Shaping a nanobody against the NrdR ATP-cone domain

An aspartate sits on a helix in the ATP-cone domain of NrdR, a transcriptional repressor from Dehalococcoides mccartyi, offering a negative charge beside hydrophobic neighbours. Our nanobody faces this surface. All structures and changes in binding described here are computed predictions, and none has been measured.

Target sequence: LFVVKKDQRREEFNKEKLLSGLRRACEKRPLPAGAVDKVAGDIEAELYNMGKAEIPSTLLGDMVMERLKMLDNIAYVRFASVYREFTDITQ

Starting nanobody: QLQLVESGGGLVQAGGSMRLSCAASRNADIYTMGWHRQAPGKQRELVAKILVTKISYADSVKGRFTISRDNTKNTVYLQMNSLKVEDTAVYYCAARTADSYGRYWGQGTQVTVSS

Modelled complex:
Amino acid sequence: LFVVKKDQRREEFNKEKLLSGLRRACEKRPLPAGAVDKVAGDIEAELYNMGKAEIPSTLLGDMVMERLKMLDNIAYVRFASVYREFTDITQ
Amino acid sequence: QLQLVESGGGLVQAGGSMRLSCAASRNADIYTMGWHRQAPGKQRELVAKILVTKISYADSVKGRFTISRDNTKNTVYLQMNSLKVEDTAVYYCAARTADSYGRYWGQGTQVTVSS
């Protein structure tokens, strides 16, 4: 499963990269144990269930933003600052 | 490259109902479709969207508006019930595709709710 960036570069989907971004966004937030891991796992399962070899980075970003908005507004805002890793060319 | 064509807008009395439709010009890899609106002097705001299979609504319309999709026609609908004067706006269809990093927008349809 590959993530296609804005510049057409392809990067293999990496659950640990997703988890790292989520953990940064959720740092010091009062969340239930395992909440971040559940978000990452649910997104991973949904992506593979779609049955596509490639997905756009904007889809991944949108899926994360939607789940964080339901989970914690502060984490949602923090994740927005790193959202471009999933939608734009990395620096 | 993708065209979105809205229909169904118009004038309606408060408390009434209206259904908007938005058809996409082709079977693109559309992964999200939805509705935004812009009232006079206000910023455009999300009203409802379908992201793959997940539906979300703005708080101001929950329980009154329903978004749905016809899987066979690349068409999304917005059923608007219990309309209020503050729902008056231009309603825009929006979509994102697998091969685009921006949103495609329709031209908009005016919804006017009179008291």
């Amino acid at each position: 499963l590959f993530v296609v960036k804005k510049d057409q570069r392809r990067e293999e989907f990496n659950k640990e990269k997703l988890l790292s971004g989520l953990r940064r966004a959720c740092e010091k937030r009062p969340l239930p144990a395992g909440a971040v891991d559940k978000v990452a796992g649910d997104i991973e399962a949904e992506l593979y269930n779609m049955g596509k070899a490639e997905i756009p980075s904007t889809l991944l970003g949108d899926m994360v933003m939607e789940r964080l908005k339901m989970l914690d507004n502060i984490a949602y805002v923090r994740f927005a600052s790193v959202y471009r890793e999933f939608t734009d060319i990395t620096q | 490259q993708l065209q979105l064509v809205e229909s169904g807008g118009g004038l309606v009395q408060a408390g009434g109902s209206m259904r908007l439709s938005c058809a996409a010009s082709r079977n693109a890899d559309i992964y999200t479709m939805g509705w935004h609106r812009q009232a006079p002097g206000k910023q455009r705001e999300l009203v409802a969207k379908i992201l793959v299979t997940k539906i979300s609504y703005a708080d101001s319309v929950k329980g009154r508006f329903t978004i749905s999709r016809d899987n066979t026609k690349n068409t999304v609908y917005l059923q608007m019930n219990s309309l209020k004067v503050e729902d008056t706006a231009v309603y825009y269809c929006a979509a994102r595709t697998a091969d685009s990093y921006g949103r495609y927008w329709g031209q908009g349809t005016q919804v006017t709710v009179s008291s």

Numbering runs sequentially along each chain rather than by an antibody scheme. The aspartate is the target's Asp62, and it starts out paired with the nanobody's Arg96. The nanobody's Asp29 and Lys49 form further salt bridges with the target's Lys52 and Glu66, respectively. Each candidate mutates the binding loops (CDRs) of the baseline, the best design so far.

1. What does Tyr101His do in CDR3? The candidate is predicted to bind about as well, so the baseline stays. Tyr101 hydrogen-bonds to the backbone of the target's Val4 and Lys5 and rests against Lys5, Lys6 and Thr58. The histidine version cannot be placed reliably, leaving the tie unexplained.

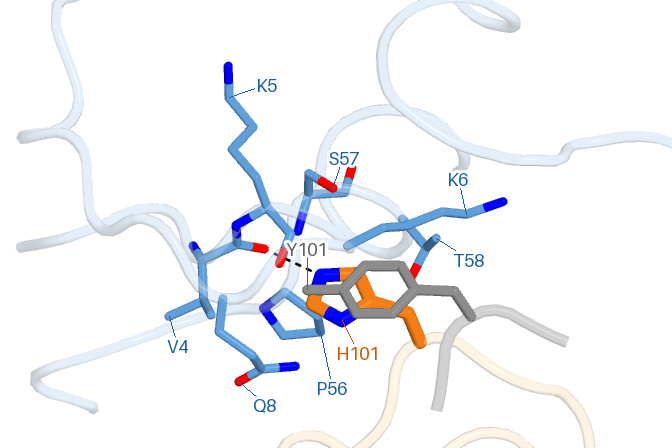
Tyr101His, with the old side chain gray, the new one orange and target residues, including Val4, Lys5, Lys6 and Thr58, blue. In every panel, a dashed line is a polar contact in that particular model; the description keeps to bonds found in a majority of the models.

2. How does Ala98Tyr, also in CDR3, fare? It is predicted to bind better and becomes the baseline. Alanine touches the target's Pro56, whereas tyrosine lies against Lys52 and Leu59, plausibly covering more nonpolar surface. The nanobody's Tyr101 also gains hydrogen bonds to the target backbone at Lys6 and Ser57.

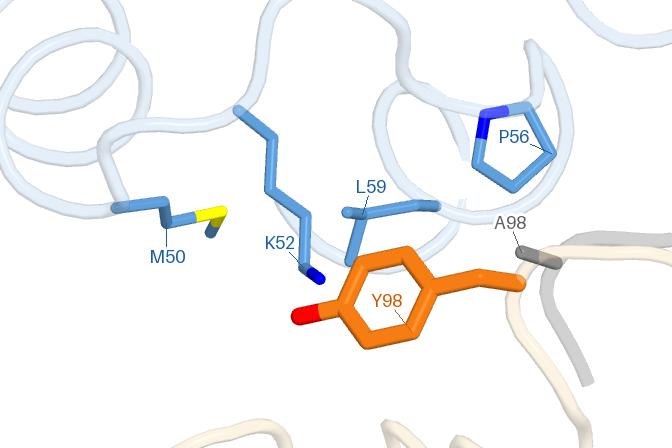
Ala98Tyr beside the target's Met50, Lys52, Pro56 and Leu59.

3. What happens with Arg96Leu in CDR3? This candidate is predicted to bind far worse and is dropped. Uncharged leucine cannot reproduce arginine's salt bridge to the target's Asp62. That is the likely cost, although no dependable pose shows where leucine goes.

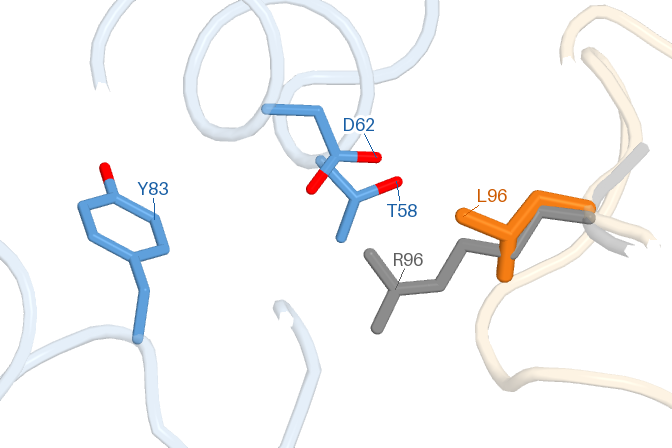
Arg96Leu with the target's Thr58, Asp62 and Tyr83.

4. What about Tyr31Trp/Thr32Ser/Lys54Arg/Tyr101Asp, spanning all three loops? The combination is predicted to bind worse, and the baseline stands. Trp31 touches the target's Thr58 and Leu59 but lacks tyrosine's hydrogen bonds, while position 32 has no lasting contact either way. Lys54 only grazes the target's Glu66, whereas Arg54 presses against its like-charged Arg67. Asp101 keeps none of tyrosine's contacts. The blame cannot be assigned to one mutation.

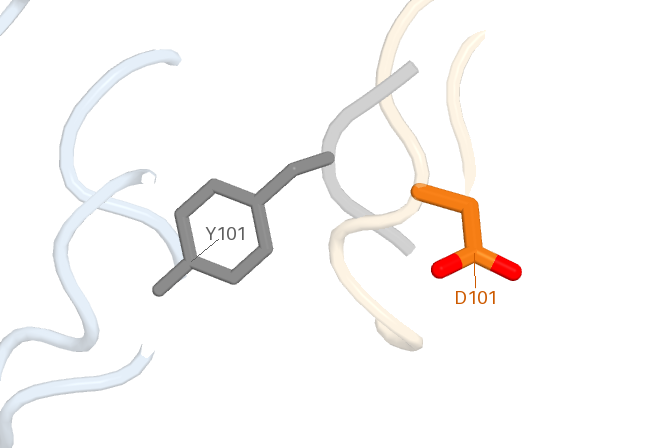
Tyr101Asp, with the old binder laid onto the new pose and no target residue close enough to draw.

5. How does an acid do in CDR3, with Tyr98Asp? It is predicted to bind worse, so Tyr98 stays. The ring lies against the target's Lys52 and Leu59. Aspartate might seem a natural partner for that lysine, but the lost packing probably matters more. The new arrangement is uncertain.

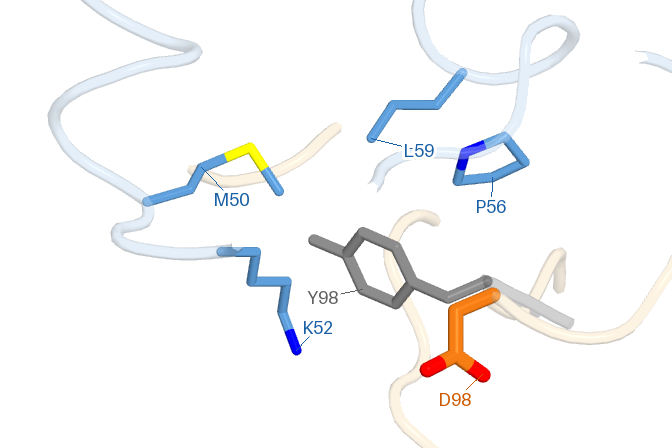
Tyr98Asp near the target's Met50, Lys52 and Leu59.

6. And Tyr101Asp on its own? Predicted to bind far worse, it is discarded. Tyr101 hydrogen-bonds to the target backbone from Val4 to Lys6 and at Ser57. No trustworthy pose emerges, but a short, charged side chain may reach that backbone poorly and be costly to bury.

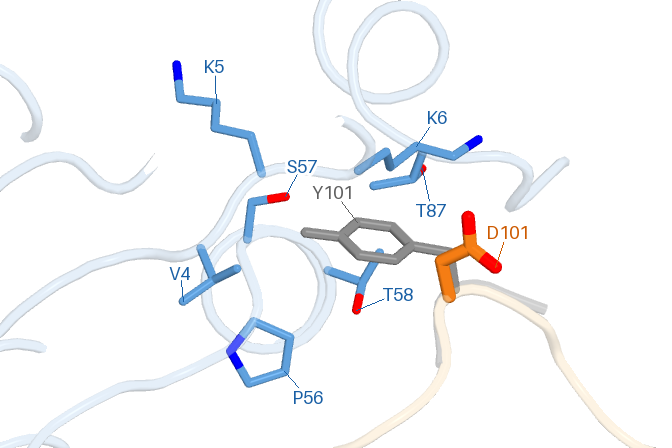
Tyr101Asp with the target's Val4, Lys5, Lys6 and Ser57.

7. What does Arg103Tyr do at the end of CDR3? The nanobody is predicted to bind worse, so arginine remains. Arg103 only brushes the target's Asp62, and tyrosine finds no stable partner. The nanobody's Arg96 gains contact with the target's Thr58, but Tyr101 loses its bonds to the target backbone at Lys6 and Ser57, suggesting an indirect effect through the loop.

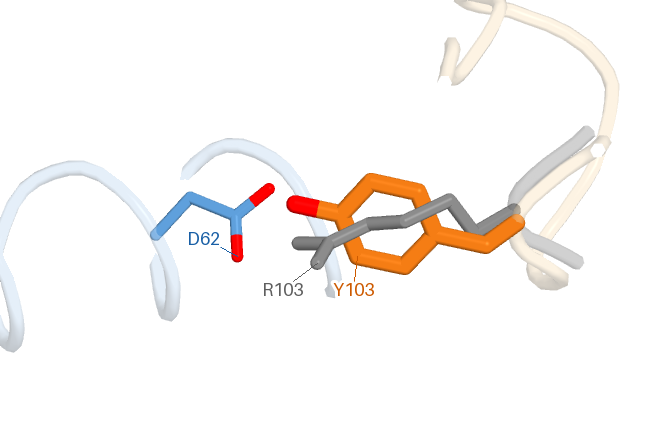
Arg103Tyr and the target's Asp62.

8. How does Arg96Met compare? It is predicted to bind worse than the baseline and is set aside. Methionine is long and flexible like arginine, but has no charge to offer the target's Asp62. Its placement is unresolved, yet the result suggests that length alone is insufficient.

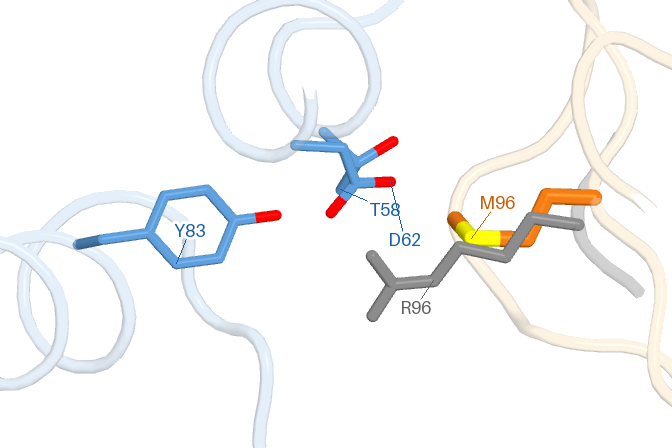
Arg96Met beside the target's Thr58, Asp62 and Tyr83.

9. What comes of Tyr31Trp alone, in CDR1? This mutant is predicted to bind worse, leaving Tyr31 in place. Tyrosine nestles against the target's Leu59 and Asp62 and hydrogen-bonds to Thr58, Asp62 and the helix backbone. Bulkier tryptophan lacks the hydroxyl and probably fits less neatly, though its pose is unreliable.

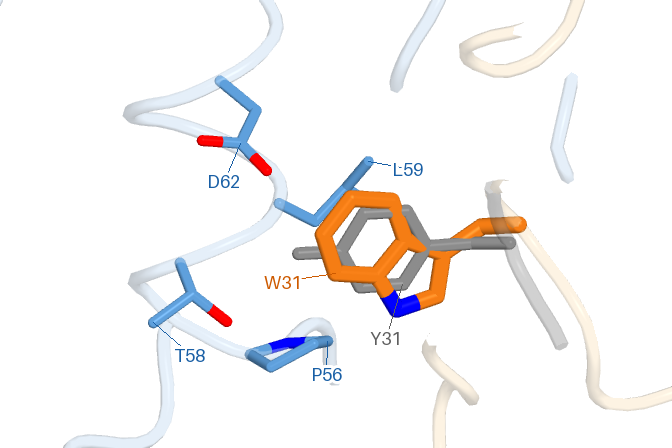
Tyr31Trp with the target's Thr58, Leu59 and Asp62.

10. What if CDR3 takes a positive charge, through Tyr98Arg? The candidate is predicted to bind far worse and goes no further. Arginine replaces the ring that covers the target's Lys52 and Leu59, and might also repel that lysine. Without a credible pose, this remains an inference.

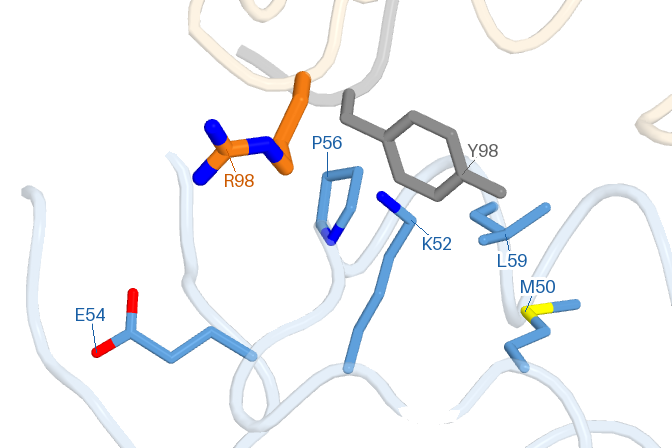
Tyr98Arg near the target's Lys52, Glu54 and Leu59.

11. Where does Tyr101Gln land? Predicted binding is essentially unchanged, and so is the baseline. Glutamine keeps hydrogen bonds to the target's Val4 backbone and Ser57 and still touches Lys6 and Thr58. Other backbone bonds go, and the nanobody's Leu51 leaves the target's Met63. Apparently a neutral polar side chain can serve here without a ring.

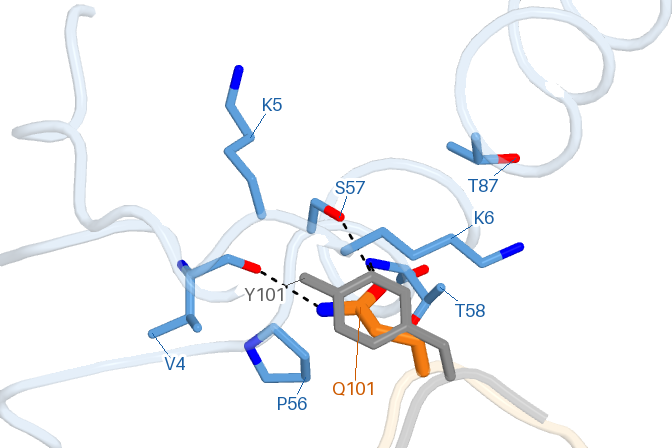
Tyr101Gln among the target's Val4, Lys6, Ser57 and Thr58.

12. What does Tyr101His do on the current baseline? It is predicted to bind better and is carried forward. Histidine gives up tyrosine's hydrogen bonds to the target's Lys6 and Ser57, keeps those to the Val4 and Lys5 backbone, and adds packing against Val4 and Pro56. The nanobody's Arg96 now touches the target's Thr58, while Leu51 parts from the target's Met63. A snugger fit may explain the gain. Since the same mutation ties in candidate 1, its benefit seems to depend on Tyr98.

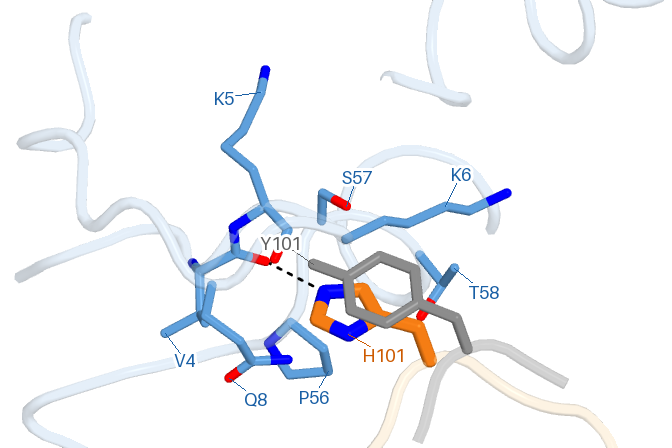
Tyr101His among the target's Val4, Lys5, Pro56 and Thr58.

13. How about Arg96His? This version is predicted to bind far worse, and Arg96 is retained. Arginine leans on the target's Thr58 and pairs with Asp62. Histidine yields no clear pose, but being shorter and mostly neutral, it probably cannot sustain that salt bridge.

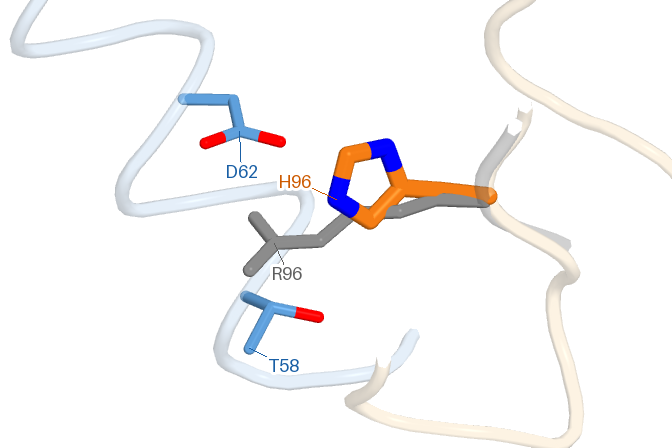
Arg96His with the target's Thr58 and Asp62.

14. What follows from Thr97Gly, next door in CDR3? The design is predicted to bind far worse, so threonine stays. Both residues merely skim the target's Pro56, but contacts shift elsewhere. The nanobody's Tyr31 and Arg96 lose packing against the target's Asp62 and Thr58, respectively, and His101 loses its bond to the target's Lys5 backbone, although Leu51 regains the target's Met63. Flexible glycine may loosen the loop.

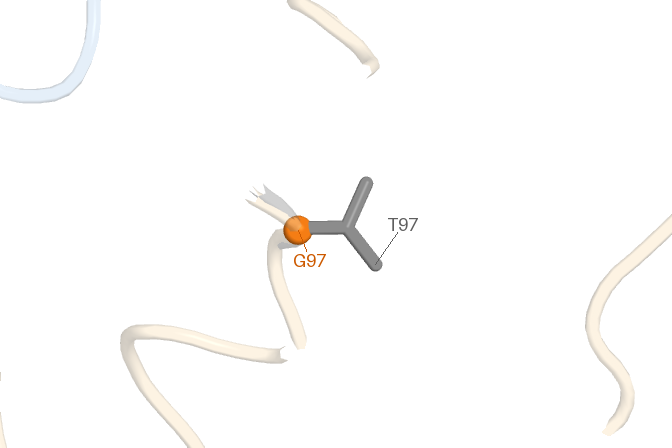
Thr97Gly, with no target residue near enough to draw.

15. What is the effect of Ile30Val/Val52Tyr/Thr53Gln/Gly102Pro, across the three loops? The result is predicted to bind better and becomes the baseline. Position 52 meets the target's Met50 before and after, the other three make no persistent contact, and Tyr31 loses a hydrogen bond to the target's Thr58. These contacts do not explain the gain. Tyrosine might cover the methionine more fully, or proline stiffen CDR3, but neither is tested alone.

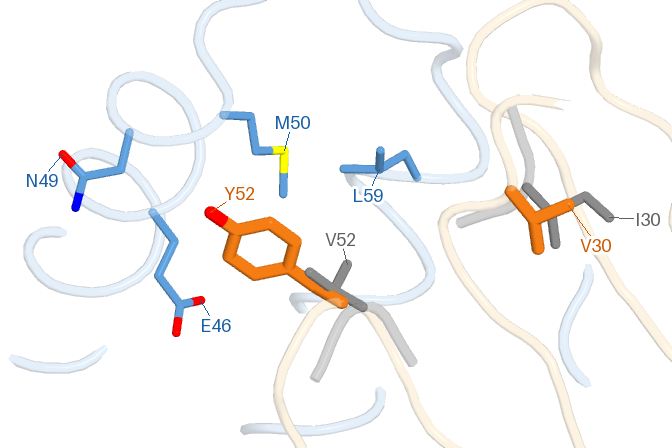
Val52Tyr and Ile30Val with the target's Glu46, Asn49, Met50 and Leu59.

16. How does Tyr31Met/Tyr52Lys/Arg96Ser/His101Phe fare? It is predicted to bind far worse and is not kept. In the baseline, Tyr31 and His101 hydrogen-bond to the target backbone, Tyr52 touches the target's Met50, and Arg96 bridges to its Asp62 and Asp88. The mutations remove much of that chemistry, but with four at once and no reliable pose, their costs cannot be separated.

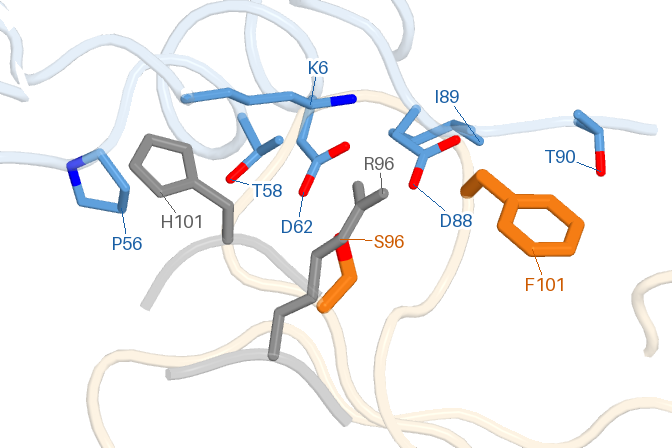
His101Phe and Arg96Ser, with the variant laid onto the earlier design's pose, near the target's Lys6, Thr58, Asp62 and Asp88.

The best design is candidate 15, carrying Ile30Val/Val52Tyr/Thr53Gln/Ala98Tyr/Tyr101His/Gly102Pro. It is predicted to bind far better than the start, with moderate confidence in the modelled interface.

Final nanobody: QLQLVESGGGLVQAGGSMRLSCAASRNADVYTMGWHRQAPGKQRELVAKILYQKISYADSVKGRFTISRDNTKNTVYLQMNSLKVEDTAVYYCAARTYDSHPRYWGQGTQVTVSS

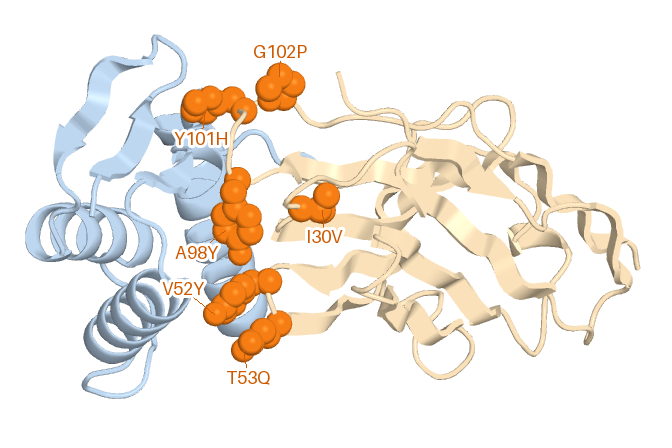
The final complex, with the target pale blue, the binder pale orange and side chains that differ from the start as orange spheres.

What does this target want from a binder? The predictions favor arginine at 96 to meet the target's Asp62 and Asp88, and tyrosine at 31 to hydrogen-bond along the helix. At 98 they prefer tyrosine, lying over the target's Met50, Lys52 and Leu59. Position 101 suits a neutral side chain that can hydrogen-bond to the target backbone, with histidine doing best alongside Tyr98. The nanobody's Asp29 and Lys49 salt bridges and Leu51 packing persist but are untested, and Tyr52 is supported only as part of a group.

The predictions argue against replacing Arg96, placing either charge at 98, or putting aspartate at 101 or tryptophan at 31. They also favor keeping Thr97 and Arg103, which hardly touch the target but may hold CDR3 in shape.